User: The target is DUF3077 domain-containing protein.

Target sequence: MFEKRSQPPSTFEVAATMAAIESLHGTLSMARALVVTGRAIDLAGLDREAARLCAAVACLPGDSGRALLDPLQTLTREVDLLTGCMPRP

Starting minibinder: GEEELEEKLKELEEKKAQIILQALRIILKALIEEFEEALSSGGDDEEKHYINIKIKIKIGIILGIIKEILEQLDEEEEEIKKKKQ

Here is the predicted structure of the unmutated complex.
């Protein structure tokens, strides 16, 4: 009867971490859309968002990686796409 | 001239953007590697605790380096803005 309580994906810390990943992804996706259409972007504050994500992850147990690996890899792919669109070498 | 200063400001903004993106990439890859290692090692309590310590150390080093670089670029940018004004 208590097997339902052993499902950790709904823990507050994991949910907060996933929300932070989604926020960063949305910011990067919007920035990429602007760059692709030739508009200027400002990434100020993204370093603080990244630090906030790292702090949240540092509080999680290592087995949380099952829920977080795909979101983190998706976010990394978006970073690579935006980097490739930037006008710098 | 004023055009020269404006070009330097653009270069600094682009450099800051590239540093932020590169730092984010490094942080994300470090987090992914730590979680992949934890999951592949068949973890028990000692493995779980050990991984959290490694993540904390990597995060601290990366954040420290990024903070110092961005502060230097912010200072350089402010100096150029003063020359324009």
């Amino acid at each position: 009867m208590f097997e339902k309580r052993s499902q950790p994906p709904s823990t507050f810390e994991v949910a907060a971490t996933m929300a932070a990943i989604e926020s960063l992804h949305g910011t990067l996706s919007m920035a990429r859309a602007l760059v692709v259409t030739g508009r200027a972007i400002d990434l100020a504050g993204l370093d603080r968002e990244a630090a906030r994500l790292c702090a949240a992850v540092a509080c999680l147990p290592g087995d949380s990686g099952r829920a977080l690996l795909d979101p983190l890899q998706t976010l990394t792919r978006e970073v690579d796409l935006l980097t490739g669109c930037m006008p710098r070498p | 001239g004023e055009e020269e200063l404006e070009e330097k400001l653009k270069e600094l903004e682009e450099k800051k953007a590239q540093i932020i993106l590169q730092a984010l990439r490094i942080i994300l890859k470090a987090l992914i590697e730590e979680f992949e290692e934890a999951l592949s090692s068949g973890g028990d309590d000692e493995e779980k605790h050990y991984i959290n310590i490694k993540i904390k150390i990597k995060i601290g080093i990366i954040l420290g380096i990024i903070k110092e670089i961005l502060e230097q670029l912010d200072e350089e940018e402010e100096e150029i803005k003063k020359k324009k004004q």

Model: All structures and binding effects here are a model's best guesses, not measurements.

User: In the binder's first helix, Arg25 forms a salt bridge with target Asp80, and Phe35 touches target Val57, Gly65, Leu68, Leu69 and Leu72. How does Arg25→Glu/Phe35→Met affect binding?

Model: Predicted binding is essentially unchanged, so the starting sequence remains the working design. Met35 keeps all those partners except Leu68. Glu25 puts a like charge near Asp80, suggesting the salt bridge is dispensable here.

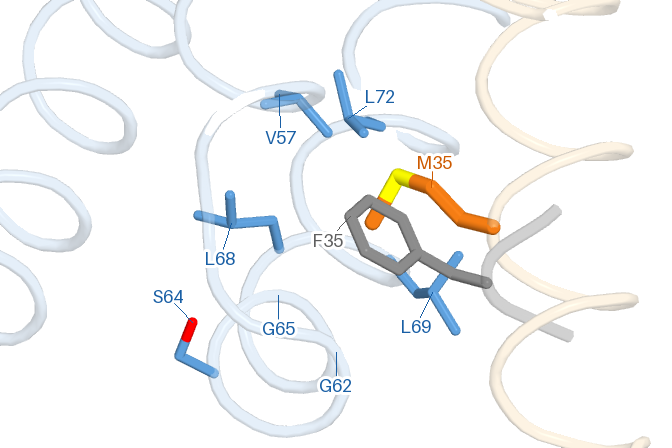
Phe35→Met near target Val57, Leu69 and Leu72, with the old side chain gray, the new one orange and target residues blue. Only one of the repeated predictions is pictured each time, with dashes for its possible hydrogen bonds; the text follows the consensus of the predictions, so the two can differ.

User: Ile59, in the binder's second helix, touches target Cys54. Can Phe35→Arg/Ile59→Phe out-bind the working design?

Model: No, it is predicted to fall short. Phe59 still meets Cys54. Arg35 hydrogen-bonds to the target's Pro61 backbone but leaves the leucines, perhaps because charge suits that greasy patch poorly.

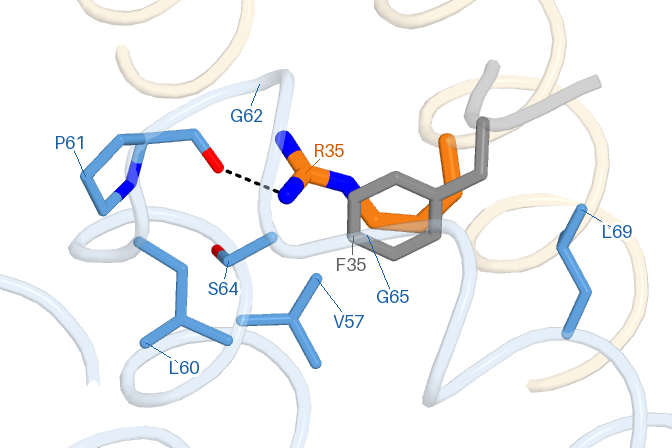
Phe35→Arg near target Val57, Pro61 and Gly65.

User: Binder Lys56 has no stable partner. Is Phe35→Ile/Lys56→Leu likely to strengthen binding?

Model: Yes, the model favors it, and this becomes the working design. Ile35 retains target Val57, Gly65 and Leu69, while Leu56 reaches Cys54 and Ala58. Added nonpolar contact from the second helix may help, though neither change is isolated.

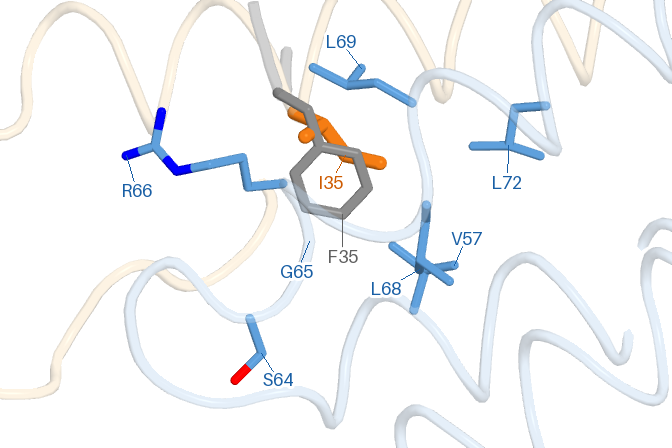
Phe35→Ile near target Val57, Gly65 and Leu69.

User: Binder Leu21 rests against target Leu43 and Leu82, and Ile32 against Leu72 and Gln73. Could Leu21→Lys/Ile32→Val give a tighter hold?

Model: No, the predicted hold is far looser, with no reliable bound arrangement. Lysine would bring charge among leucines, and valine would shorten a packing side chain. Either could be responsible.

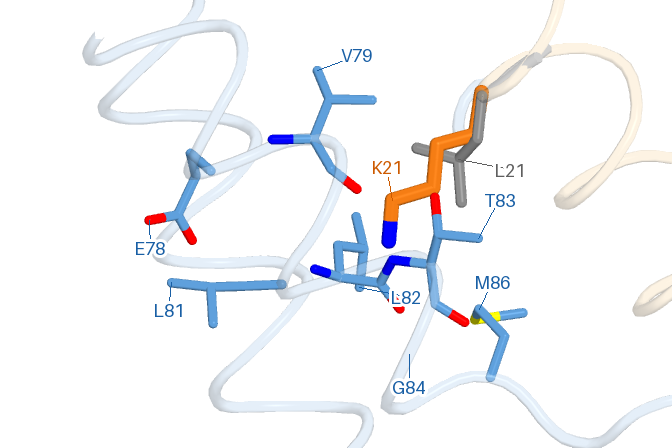
Leu21→Lys, overlaid on the earlier design's pose, near target Val79, Leu82 and Met86.

User: Binder Arg25 pairs with target Asp80, and Glu36 touches Leu69. With Arg25→Thr/Glu36→Val, is binding predicted to drop?

Model: Yes, sharply, and the model cannot place the binder with confidence. Since Glu25 was tolerated, the lost salt bridge seems insufficient as an explanation. Two beta-branched residues might destabilize the helix.

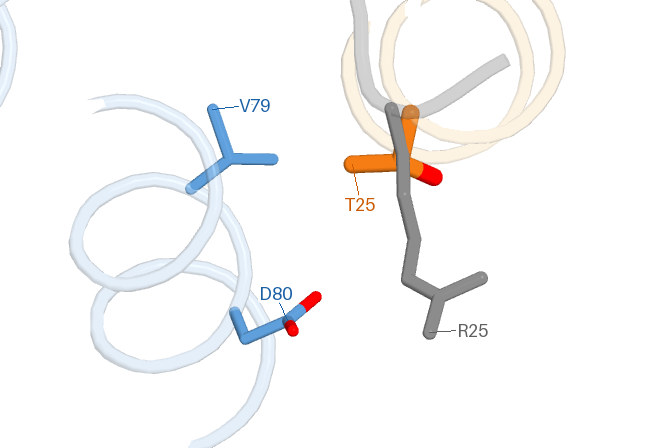
Arg25→Thr, overlaid on the earlier design's pose, near target Val79 and Asp80.

User: Binder Ile20 touches target Leu43, and Ile35 touches Val57, Gly65 and Leu69. Does Ile20→Val/Ile35→Pro improve affinity?

Model: No, predicted affinity drops steeply. Val20 keeps Leu43 and adds Leu46, but Pro35 has no lasting contact. Proline cannot donate a backbone hydrogen bond and probably disrupts the helix.

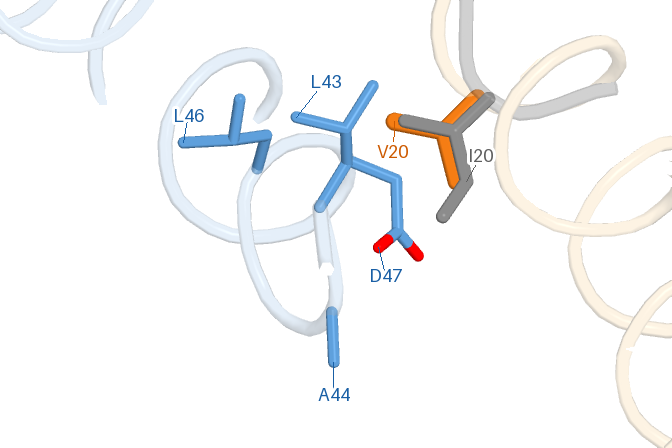
Ile20→Val near target Leu43 and Leu46.

User: Binder Leu24 lies against target Leu46 and Val79, beside the Arg25 salt bridge. What does Leu24→Trp/Arg25→Asn do to binding?

Model: It impairs predicted binding. Trp24 spreads onto target Leu24, Glu49, Ala50, Leu53 and Leu75 and hydrogen-bonds to the Leu46 backbone, while Asn25 hydrogen-bonds to Asp80. Despite those contacts, the ring may be too bulky.

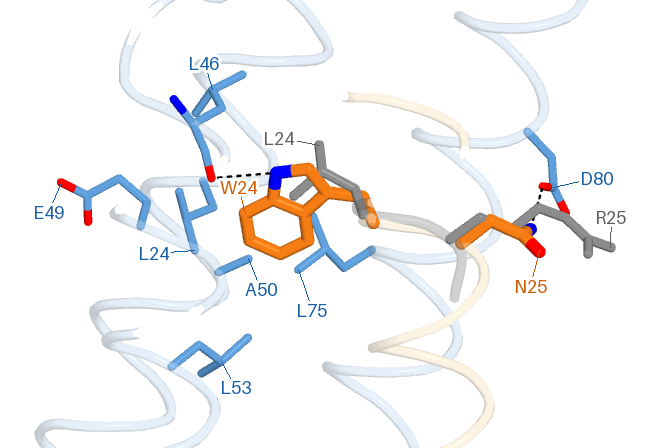
Leu24→Trp/Arg25→Asn near target Leu46, Ala50, Leu75 and Asp80.

User: Returning to binder Leu21, on target Leu43 and Leu82, and Ile32, on Leu72 and Gln73, can Leu21→Asp/Ile32→Val beat the working design?

Model: No, it falls far short in the prediction, with no trustworthy pose. Either charge at position 21 would be costly to bury, but both mutants share Val32, so the cause stays open.

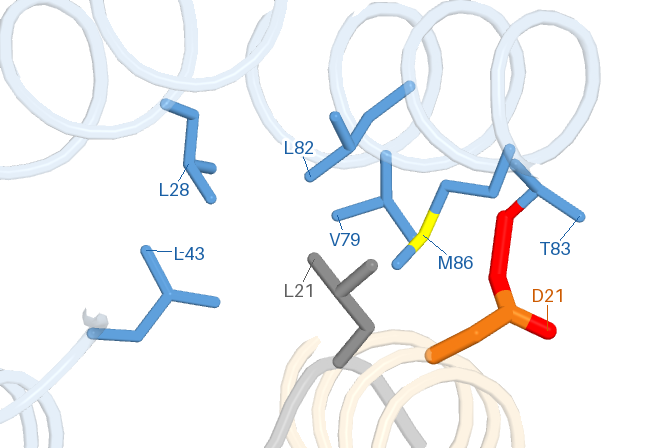
Leu21→Asp near target Leu43, Val79 and Leu82.

User: Binder Leu24 touches target Leu46 and Val79, and Ile27 touches Ala50. Is Leu24→Ile/Ile27→Thr likely to strengthen binding?

Model: No, it is predicted to be neutral. Ile24 trades Val79 for Ala50, which Thr27 also touches. These modestly sized side chains apparently preserve enough packing.

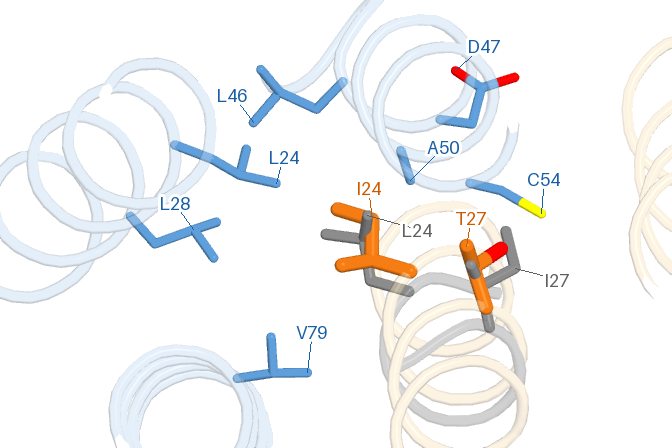
Leu24→Ile/Ile27→Thr near target Leu46, Ala50 and Val79.

User: Binder Ile32 meets target Leu72 and Gln73, and Leu56 meets Cys54 and Ala58. Could Ile32→Pro/Leu56→Gln tighten the hold?

Model: No, the modelled hold is looser. Gln56 keeps both partners and hydrogen-bonds to the Cys54 backbone, while Pro32 retains only Leu72. Proline within the helix is a plausible cause, though glutamine's polarity may contribute.

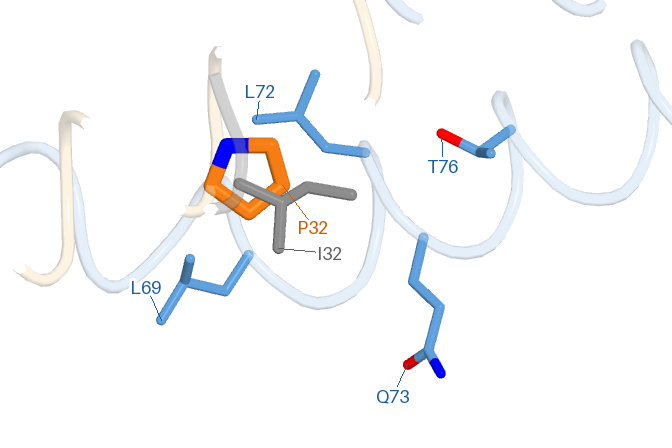
Ile32→Pro near target Leu72 and Gln73.

User: Binder Glu36 touches target Leu69, and Leu39 touches Asp63 and Arg66. With Glu36→Lys/Leu39→Phe, is binding predicted to drop?

Model: No, it is predicted to stay level. Lys36 still touches Leu69, perhaps needing only a long side chain of either charge. Phe39 adds Gly65, which binder Ile35 loses.

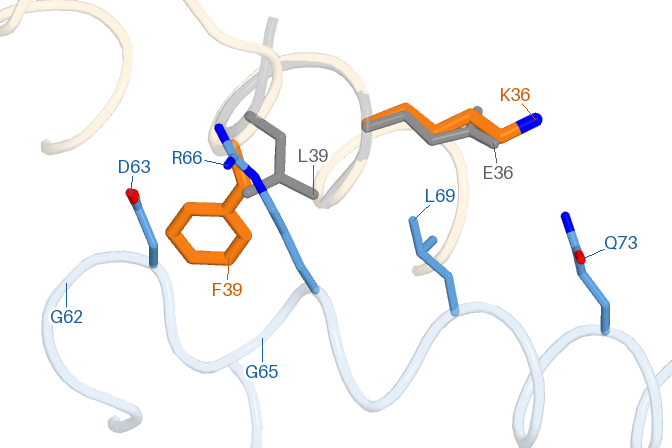
Glu36→Lys/Leu39→Phe near target Asp63, Arg66 and Leu69.

User: Binder Leu21 contacts target Leu43 and Leu82, and Leu24 contacts Leu46 and Val79. Does Leu21→Ile/Leu24→Phe raise affinity?

Model: No, computed affinity falls. Ile21 adds Val79 and Met86, and Phe24 adds target Leu24, Leu28, Ala50 and Leu75. As with tryptophan, a rigid ring may fit poorly, although neither aromatic appears as a lone change.

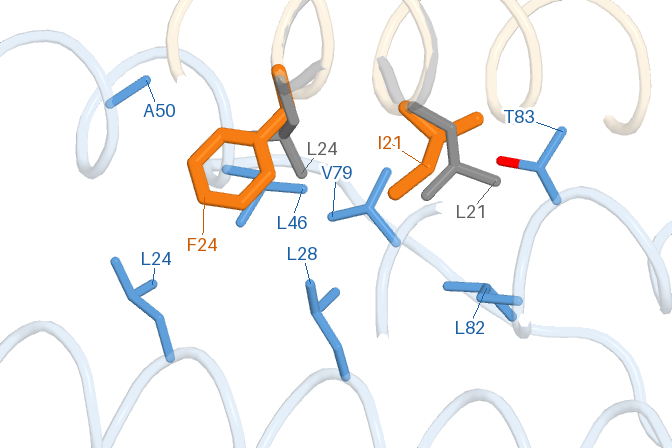
Leu21→Ile/Leu24→Phe near target Leu46, Val79 and Leu82.

User: Binder Ile32 sits on target Leu72 and Gln73, and Leu39 on Asp63 and Arg66. How does Ile32→Leu/Leu39→Phe fare?

Model: Predicted binding is impaired. Leu32 adds Leu69, while Phe39 keeps only Arg66. Phe39 was tolerated earlier, so position 32 may prefer isoleucine's shape.

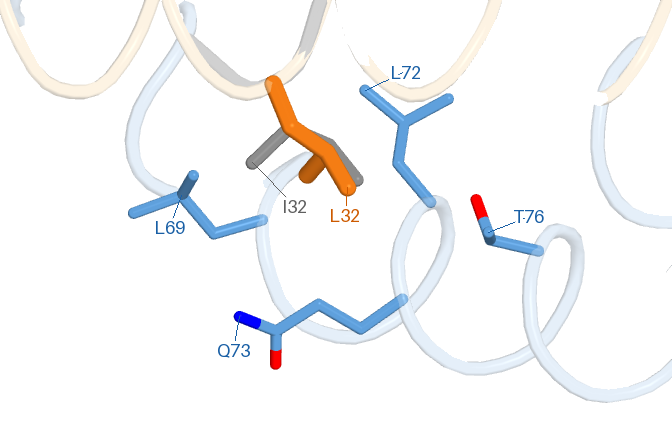
Ile32→Leu near target Leu69, Leu72 and Gln73.

User: Binder Gln18 touches target Met86 and hydrogen-bonds to the Pro87 backbone, while Ile51 touches Ala58. Can Gln18→Val/Ile51→Leu out-bind the working design?

Model: No, the prediction is a tie. Val18 keeps Met86 without the hydrogen bond, and Leu51 leaves the target. Both lost interactions seem expendable.

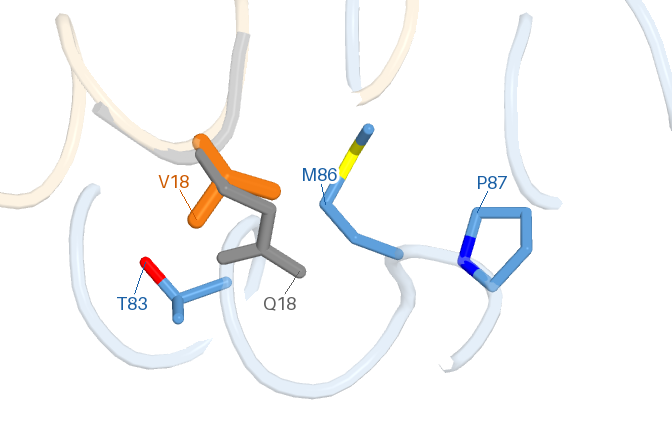
Gln18→Val near target Met86 and Pro87.

User: Binder Glu14 touches Pro87 in the target's tail, and Asn52 has no consistent partner. Is Glu14→Ile/Asn52→Ala likely to strengthen binding?

Model: Yes, a gain is predicted, making this the working design. Ile14 keeps Pro87, Ala52 meets Ala58, and binder Glu13 gains a hydrogen bond to the target's Ile41 backbone. Nonpolar side chains probably suit these partners better, and alanine also favors helices.

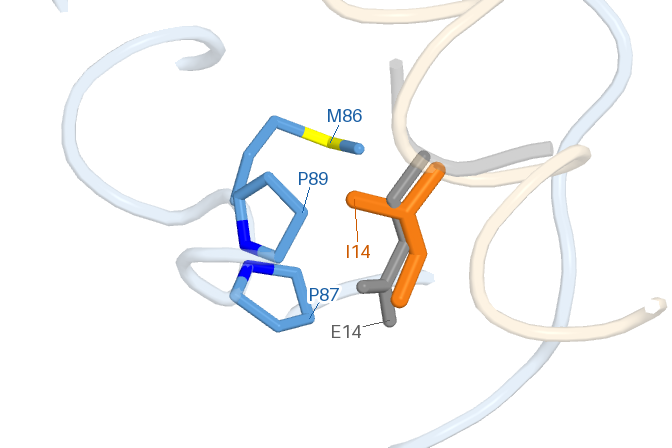
Glu14→Ile near target Met86 and Pro87.

User: Binder Leu24 still touches target Leu46 and Val79, and Ile27 touches Ala50. Could Leu24→Met/Ile27→Met give a tighter hold?

Model: Yes, the modelled hold is tighter, and both changes enter the working design. Met24 adds target Leu24, Leu28 and Ala50, while Met27 adds Ala51. Flexible methionine may fill this hydrophobic space more comfortably than a ring, though the credit belongs to the pair.

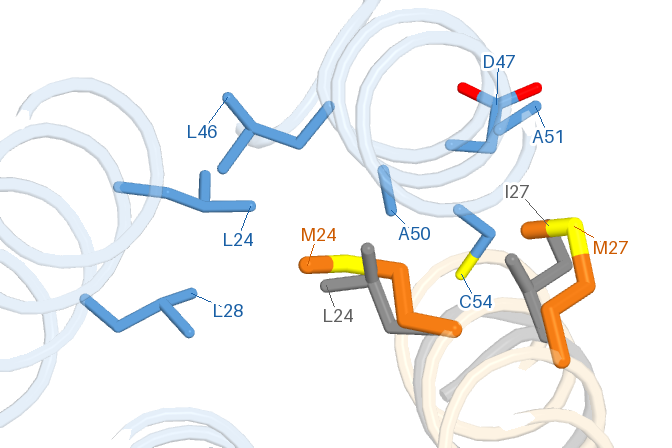
Leu24→Met/Ile27→Met near target Leu24, Leu28, Ala50 and Ala51.

User: Neither binder Glu11 nor Ile19 regularly touches the target. With Glu11→Gln/Ile19→Val, is binding predicted to drop?

Model: No, it is predicted to hold steady. Gln11 reaches target Pro89 and Val19 stays clear, so both positions are probably peripheral.

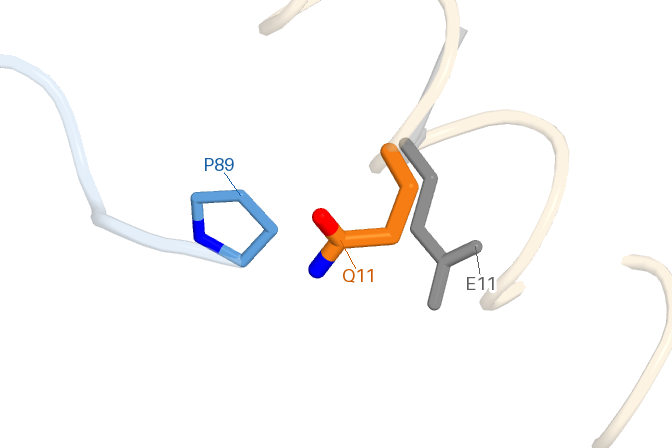
Glu11→Gln near target Pro89.

User: Binder Ile35 now touches target Gly65 and Leu69, and Leu39 touches Arg66. Does Ile35→Gln/Leu39→Gln improve affinity?

Model: No, predicted affinity is about the same. Gln35 shifts to Val57 and Gln39 keeps Arg66. This end of the helix apparently accepts uncharged polar residues.

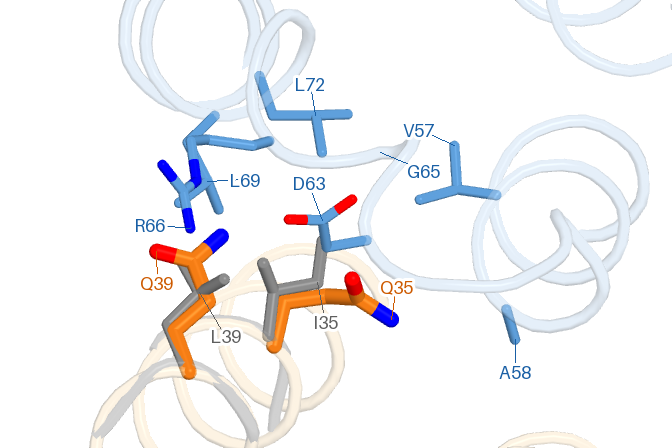
Ile35→Gln/Leu39→Gln near target Val57, Arg66 and Leu69.

User: Which design is best overall, and what does this target want?

Model: The best carries Glu14→Ile/Leu24→Met/Ile27→Met/Phe35→Ile/Asn52→Ala/Lys56→Leu and is predicted to bind far better than the start, with a confidently modelled interface.

Final sequence: GEEELEEKLKELEIKKAQIILQAMRIMLKALIEEIEEALSSGGDDEEKHYIAIKILIKIGIILGIIKEILEQLDEEEEEIKKKKQ

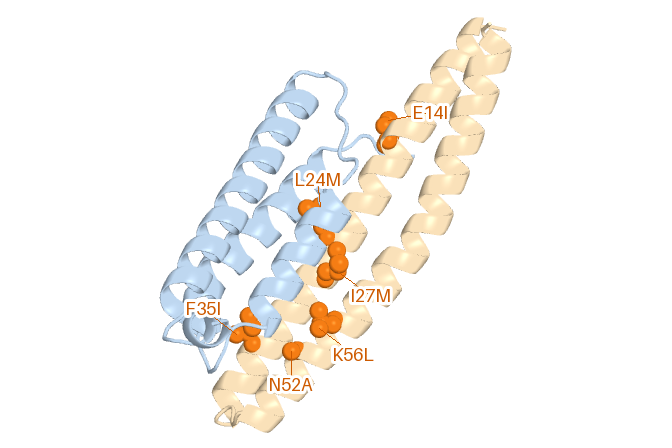
The final complex, with the target pale blue, the binder pale orange and side chains differing from the start as orange spheres.

The predictions favor a hydrophobic stripe along the binder's first helix. Leu21 covers target Leu43 and Leu82, flexible Met24 reaches Leu28, Leu46 and Val79, and Met27 covers Ala50 and Ala51. Binder Leu28, Leu31 and Ile32 continue the stripe across target Cys54, Leu72 and Leu75, and every mutant replacing Ile32 fares worse.

They also favor nonpolar support from binder Ile14 at target Pro87, and from Ala52 and Leu56 at target Ala58 and Ala55. Binder positions 35 and 39 are more forgiving, and the Arg25 salt bridge appears optional.

Because every change comes paired, the warnings are inferences. The predictions argue against charge at binder position 21, aromatics at 24, arginine at 35, threonine at 25 combined with valine at 36, and proline within the contact helix. Extra contacts alone do not ensure stronger predicted binding.